A proline sits on a short helix just beyond a run of glycines, offering its nonpolar ring to an approaching binder. It belongs to our target, a bacterial SIS domain-containing protein, and the binder is a nanobody. Every structure and outcome here is computed, and none has been confirmed by experiment.

Target sequence: MAGALSEIYGAHLAGHRELFARLDALGPELLAAAEALARALAAGHSVWLAGNGGSAADAQHIAAEMEGRLEAERPARAVHTLGANSSTLTSVGNDYGFDAVYARQVAGFAVPGDQLVLISTSGRSPNLLRAAEAARARGVQVLGLLGKGGGPLAPLCDRVLLVPSDDTQWIQEAHILLGHVLCKLLDRLLAEAPADGA

Starting nanobody: DVQLVESGGGLVQPGGSLRLSCAASGDISNILFMGWYRQAPGKQRELVATIMSDGYTYYADSVKGRFTISRDNAKNTVYLQMNSLRPEDTAVYYCNAMRLGLGEGNRRYWGQGTLVTVSS

Predicted structure:
Amino acid sequence: MAGALSEIYGAHLAGHRELFARLDALGPELLAAAEALARALAAGHSVWLAGNGGSAADAQHIAAEMEGRLEAERPARAVHTLGANSSTLTSVGNDYGFDAVYARQVAGFAVPGDQLVLISTSGRSPNLLRAAEAARARGVQVLGLLGKGGGPLAPLCDRVLLVPSDDTQWIQEAHILLGHVLCKLLDRLLAEAPADGA
Amino acid sequence: DVQLVESGGGLVQPGGSLRLSCAASGDISNILFMGWYRQAPGKQRELVATIMSDGYTYYADSVKGRFTISRDNAKNTVYLQMNSLRPEDTAVYYCNAMRLGLGEGNRRYWGQGTLVTVSS
């Protein structure tokens, strides 16, 4: 029993290491994404995050790193998750359908120049497809943190960080890595941006 | 290095049809998707239709039921069949492809554009 159970941990860890050894290739696109997000924030725009299930938790986690702080003291940044208000999710889901829960918020809250970050292991979730469409209609750029070949969400994104895995759990592990590194990069980039006081 | 060459634009009456073609050449082995964007004068470039390497298709709401994207793998060509054309479809249509560039960043490629005018 103990040997079979420990094999589960070992196999999962080995798969994690194998995937993460291939993530170096994402570095250039990750930097470009961070620069785009930083430019939007420096110009006074907002970053909106959304995902489903574990990816909704990632969206909330990443937003908290920027609304609070990741490491060093600095001003709160306008990086927000669309998935935190359960009253919004249930009322929009009940009245307009669950495909609309993020798109309605994008249409109502996001303005041209804002950024939308969509976190999806499959790239197939209808509510994220609708959110991406709403963002594009409003001049909001879309960054996708994706996996499993990117799915139909990939062509709706202006930038794609595609994790090269077909396994949901390892993709999610990579997505939170990318999220933390984005926050570190944003902290550096925004510290270097000219400030007019305030 | 991906080259995209569009053809098939022109002048057509409302309710008419056109078929756009986009031939891809060069390093096409890692293309994630190909598609069509359009840009009307004074407006931002908007997504019209895409086809993923696995065959999945997407259409903007404004063209669903009227436009069909397809691919001929033997010719490395993507087509946009445009039916029931309306004056608001008037735009320059651009072929687009995204190639995965592991270690160098993803690359987007654009054609030169082909003009579609829907007018009486």
């Amino acid at each position: 029993m103990a040997g079979a159970l420990s094999e589960i941990y070992g196999a999962h860890l080995a798969g994690h290491r194998e995937l993460f050894a291939r993530l170096d290739a994402l570095g250039p696109e990750l930097l470009a994404a961070a620069e785009a997000l930083a430019r939007a924030l420096a110009a006074g725009h907002s970053v909106w995050l959304a995902g489903n299930g574990g990816s909704a938790a990632d969206a909330q986690h990443i937003a908290a790193e920027m609304e609070g702080r990741l490491e060093a003291e600095r001003p709160a940044r306008a990086v927000h998750t669309l998935g935190a208000n359960s009253s919004t999710l249930t009322s929009v889901g009940n009245d307009y359908g669950f495909d609309a829960v993020y798109a309605r918020q994008v249409a109502g809250f996001a303005v041209p120049g804002d950024q939308l970050v969509l976190i999806s292991t499959s790239g197939r979730s209808p509510n994220l497809l609708r959110a991406a469409e709403a963002a594009r209609a409003r001049g909001v750029q879309v960054l996708g943190l994706l996996g499993k070949g990117g799915g139909p969400l990939a062509p709706l994104c202006d930038r794609v960080l595609l994790v090269p895995s077909d396994d949901t759990q390892w993709i999610q592990e990579a997505h939170i890595l990318l999220g933390h590194v984005l926050c570190k990069l944003l902290d550096r980039l925004l510290a270097e941006a000219p400030a007019d006081g305030a | 290095d991906v080259q995209l060459v569009e053809s098939g634009g022109g002048l057509v009456q409302p309710g008419g049809s056109l078929r756009l073609s986009c031939a891809a050449s060069g390093d096409i082995s890692n293309i994630l998707f190909m598609g069509w964007y359009r840009q009307a004068p004074g407006k931002q470039r908007e997504l019209v239709a895409t086809i993923m390497s696995d065959g999945y298709t997407y259409y903007a709401d404004s063209v669903k039921g009227r436009f069909t994207i397809s691919r001929d793998n033997a010719k490395n060509t993507v087509y946009l069949q445009m039916n029931s054309l309306r004056p608001e479809d008037t735009a320059v249509y651009y072929c687009n492809a995204m190639r995965l560039g592991l270690g160098e960043g993803n690359r987007r490629y654009w054609g030169q554009g082909t003009l579609v005018t829907v007018s009486s």

That proline is the target's P155, and the binder's F33, T50 and M52 rest against it. Nearby, CDR2 reaches the target's R124, E133 and P152, while CDR3 lies along its A25, E29, C157, V160 and L162. Each trial makes one swap in the binder, always starting from the best design so far.

The first trial is F33→L, and honestly, the prediction looks like a large step backward. F33, in CDR1, lies against the target's A154 and P155. With leucine, no reliable binding arrangement emerges, which suggests that nonpolar character alone cannot replace the ring.

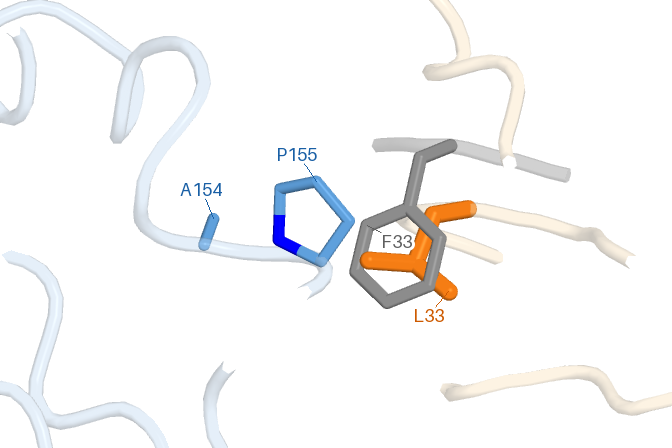
F33→L beside target A154 and P155, with the old side chain gray, the new one orange and target residues blue. These views use one predicted model apiece and draw its polar contacts as dashes; the description keeps to bonds found in a majority of the models.

Incorporating N106→W is predicted to reduce affinity sharply. N106, in CDR3, rests on the target's E29, hydrogen-bonds to it through its own backbone, and also bonds to the backbone of target V160. Tryptophan leaves the complex uncertain, plausibly because its bulk cannot fit where the small amide does.

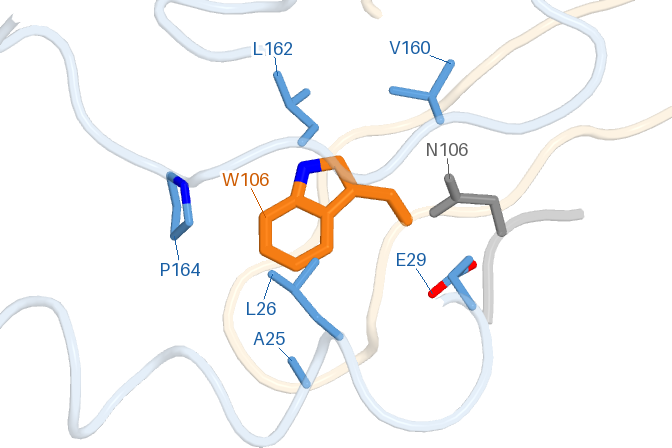
N106→W with target A25, L26, E29, V160, L162 and P164.

Of the two, the best design so far and the N106→F variant, the better predicted binder is the former, by a wide margin. Phenylalanine has no side-chain group to bond with the target's V160 backbone, and again the binder cannot be placed reliably. Both results point to a need for something compact and polar.

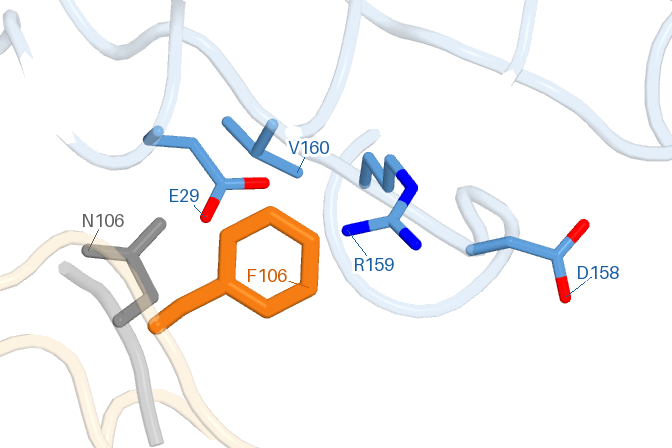
N106→F with target E29, D158, R159 and V160.

As far as modelled binding goes, L100→T is detrimental. L100, in CDR3, meets the target's L162, one leucine against another. Threonine is shorter and more polar, and its branching may also disturb the loop, but the variant's placement is too doubtful to tell which matters.

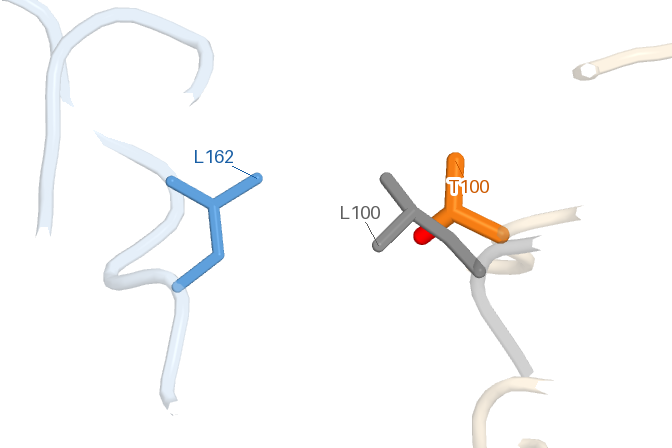
L100→T near target L162, with the variant laid onto the earlier design's pose.

For the L102→F variant, the predicted strength of binding persists. This CDR3 leucine only grazes the target's A25, whereas phenylalanine settles against it. The added contact brings no clear gain, so leucine stays.

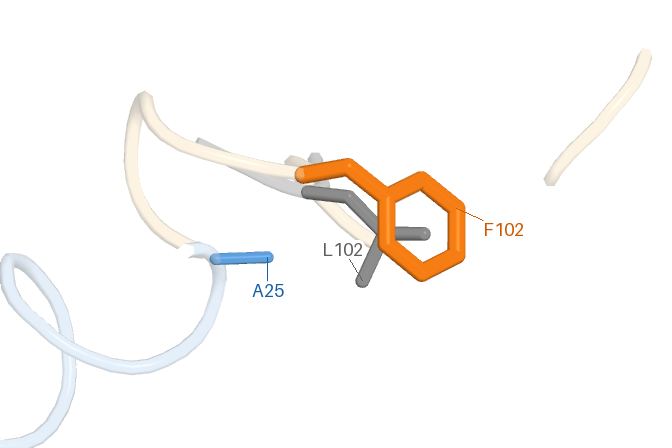
L102→F beside target A25.

The F33→T mutant looks, frankly, like a major setback in the prediction. Small, polar threonine probably cannot cover the target's A154 and P155 as phenylalanine does, and no convincing complex forms.

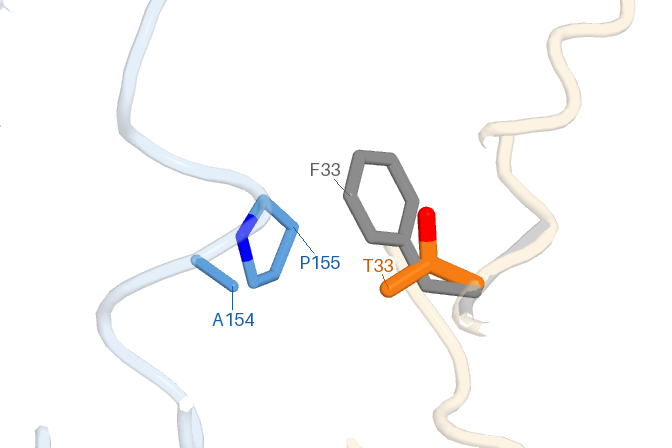
F33→T near target A154 and P155, with the variant overlaid on the earlier design's pose.

Incorporating Y58→N is expected to cut affinity severely. Y58, in CDR2, hydrogen-bonds to the target's E133 and lies against both E133 and L156. Asparagine can form hydrogen bonds too, but it likely lacks the reach and surface for this job, and the binding mode becomes unclear.

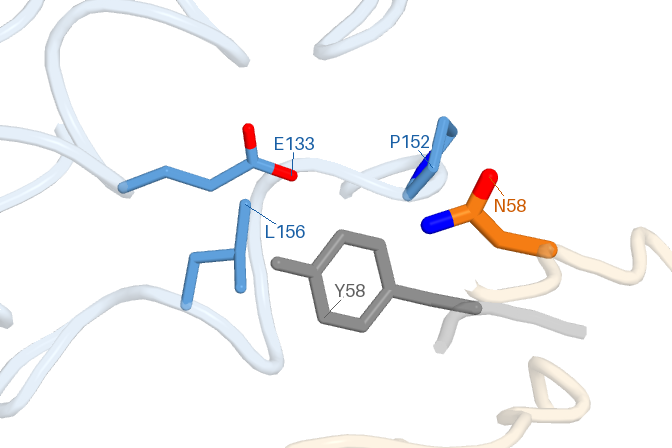
Y58→N with target E133, P152 and L156.

Between the best design so far and the Y56→R variant, the prediction favors the former. Y56, also in CDR2, leans on the target's P152, a familiar pairing of aromatic ring and proline. Arginine gives no dependable arrangement, perhaps because it removes the ring and brings positive charge near the target's R124.

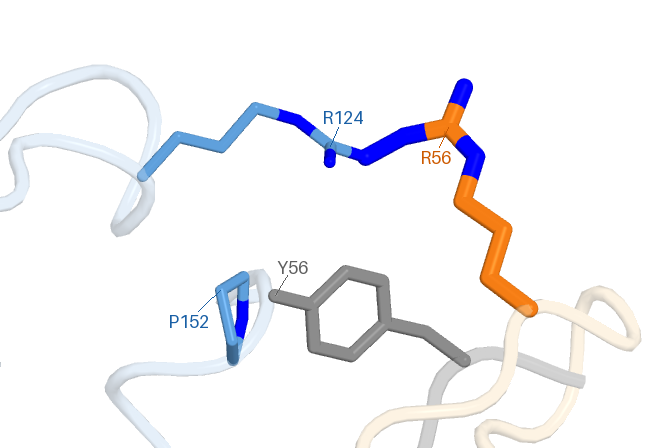
Y56→R with target R124 and P152.

Where predicted binding is concerned, F33→M is strongly detrimental. Methionine is long and nonpolar, yet the binder finds no settled position. A flexible chain seems a poor substitute for a rigid, flat face over the target's A154 and P155.

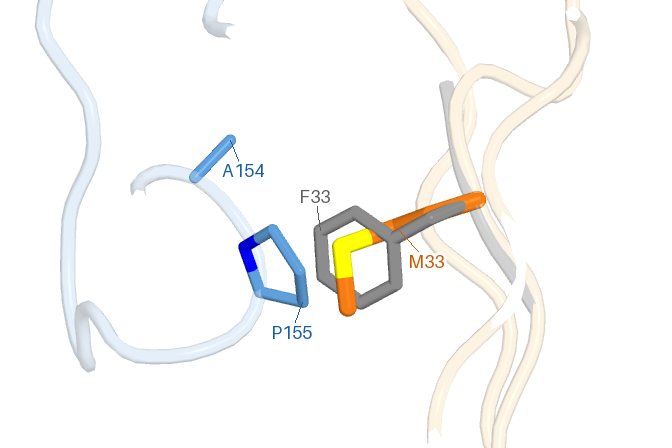
F33→M near target A154 and P155, with the variant laid onto the earlier design's pose.

For the Y58→K variant, the computed strength of binding shrinks greatly. Lysine could in principle pair with the target's E133, but no trustworthy complex supports that idea. As with asparagine, losing the ring against target E133 and L156 is a likely cost.

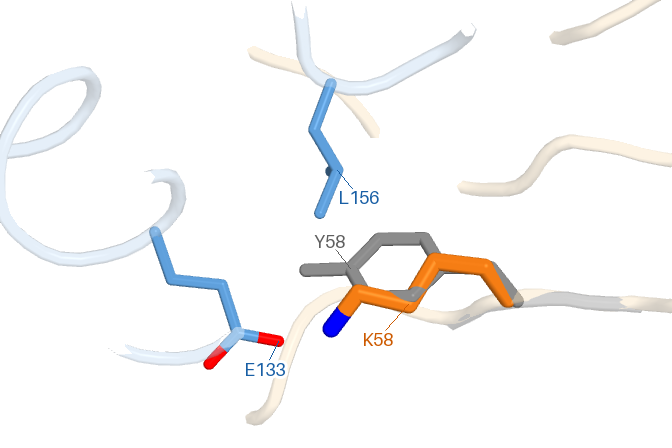
Y58→K near target E133 and L156, with the variant overlaid on the earlier design's pose.

Honestly, the F33→I mutant looks like a long step backward in predicted binding. Isoleucine leaves the docking unresolved, as leucine, threonine and methionine do. None of them is aromatic, so the target's A154 and P155 appear to favor the ring itself.

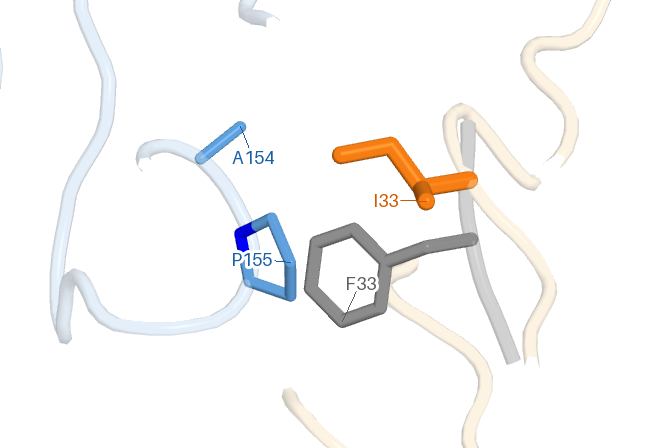
F33→I beside target A154 and P155.

Incorporating G105→P is predicted to boost affinity greatly. G105, in CDR3, merely brushes the target's P28 and E29, while proline sits against P28. Elsewhere, the binder's framework Y37 gains a hydrogen bond to target R136, and its L100 loses contact with target L162. Proline adds nonpolar surface and restricts the backbone, so it may help by both filling space and steadying the loop. The swap is carried forward.

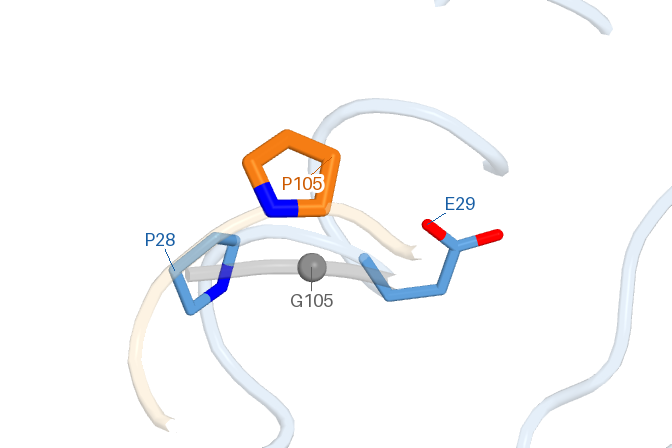
G105→P with target P28 and E29.

Of the two, the best design so far and its P105→W variant, the former is by far the better predicted binder. Tryptophan offers more surface to the target's P28, yet yields no credible complex. Proline's compact shape or stiff backbone presumably matters more than size, and it stays.

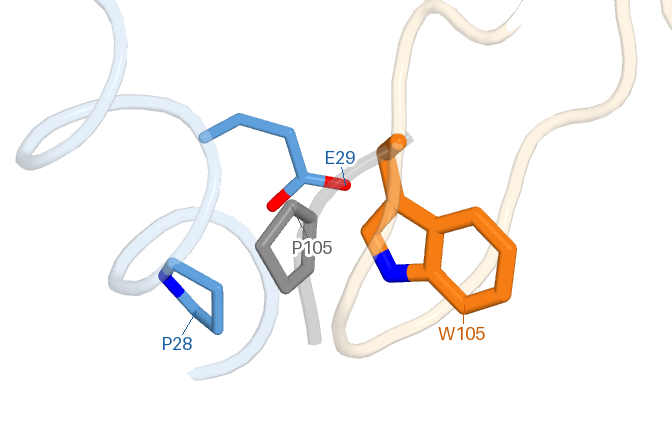
P105→W with target P28 and E29.

As far as binding the target goes, M52→N is predicted to be beneficial. At this stage M52, in CDR2, rests on the target's G151, A154 and P155. Asparagine trades that packing for a hydrogen bond to the G151 backbone, and the binder's Y56 gains one to target R124. Glycine leaves its backbone accessible, which may explain why a short amide suits this spot. The swap is kept alongside P105.

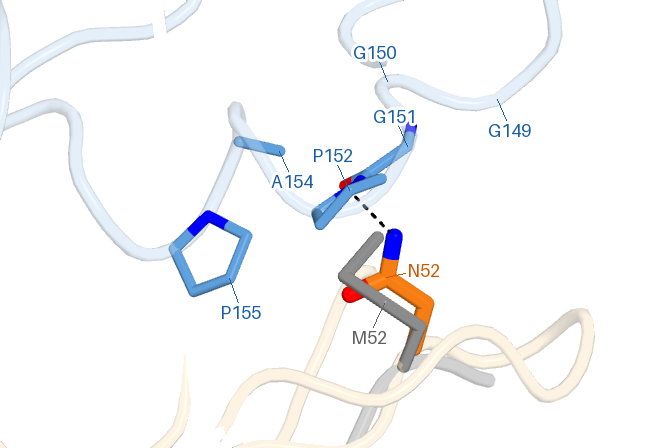
M52→N with target G149, G150, G151, P152, A154 and P155.

For the G103→D variant, the expected strength of binding holds about steady. G103, in CDR3, forms a backbone-to-backbone hydrogen bond with the target's A25, whereas aspartate only skims target P28. The contacts do not explain why losing that bond costs so little. Glycine is retained.

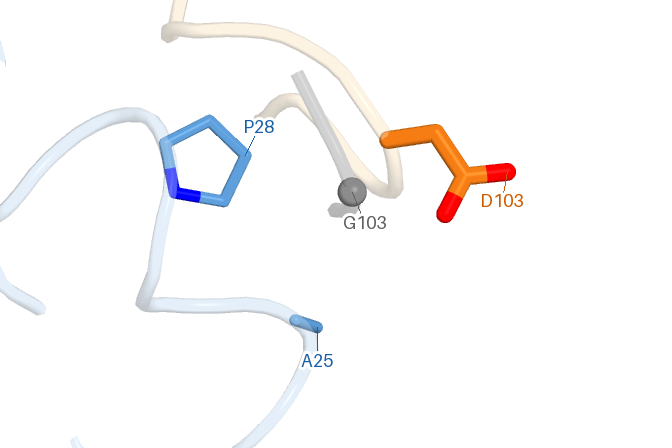
G103→D with target A25 and P28.

The D54→N mutant honestly looks like a wash in the prediction. D54, in CDR2, forms a salt bridge with the target's R124 in the starting design, but by now makes only glancing contact with target K148 and G149. Asparagine bonds to the K148 backbone without clear benefit, possibly because water serves as well there, and the swap is not kept.

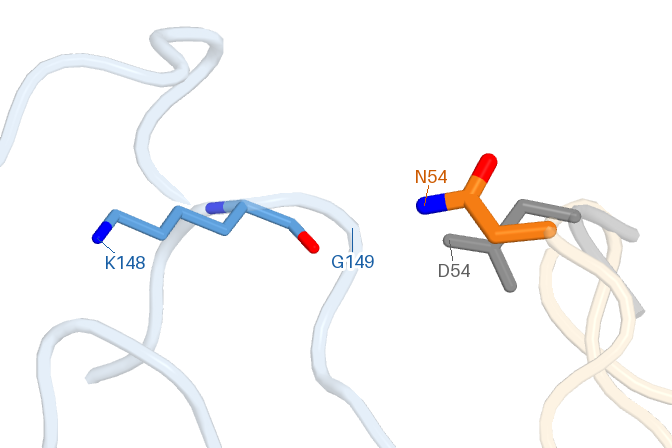
D54→N with target K148 and G149.

The best design overall is G105→P/M52→N. Its complex is modelled with confidence, and it is predicted to bind far better than the starting nanobody.

Final sequence: DVQLVESGGGLVQPGGSLRLSCAASGDISNILFMGWYRQAPGKQRELVATINSDGYTYYADSVKGRFTISRDNAKNTVYLQMNSLRPEDTAVYYCNAMRLGLGEPNRRYWGQGTLVTVSS

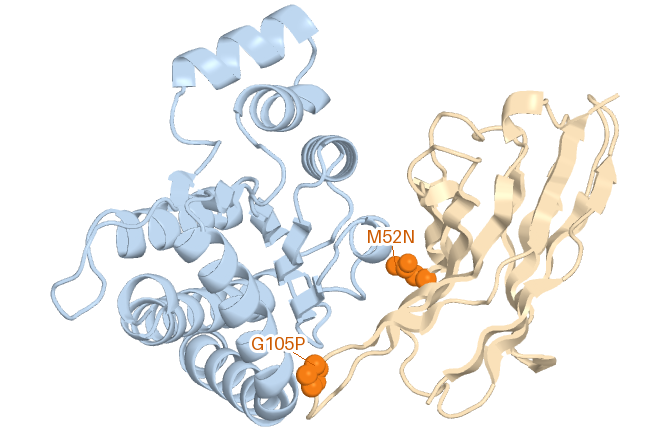
The whole final complex, with the target pale blue, the binder pale orange and the side chains changed by G105→P/M52→N as orange spheres.

What, then, does this target want? The predictions favor aromatic rings on the binder around the target's short helix: F33 over A154 and P155, Y56 on P152, and Y58 against E133 and L156. They favor small amides where the target offers backbone, with binder N52 at G151 and binder N106 at V160, and a compact, rigid proline at binder position 105 against target P28. The binder's Y37, L47, T50, M98 and R108 also make contacts, though no trial tests them.

Binder positions 54, 102 and 103 each tolerate the swap tried, without gaining from it. The predictions argue against trading the rings at 33, 56 or 58 for nonaromatic side chains, placing bulky aromatics at 105 or 106, and shortening L100 to threonine.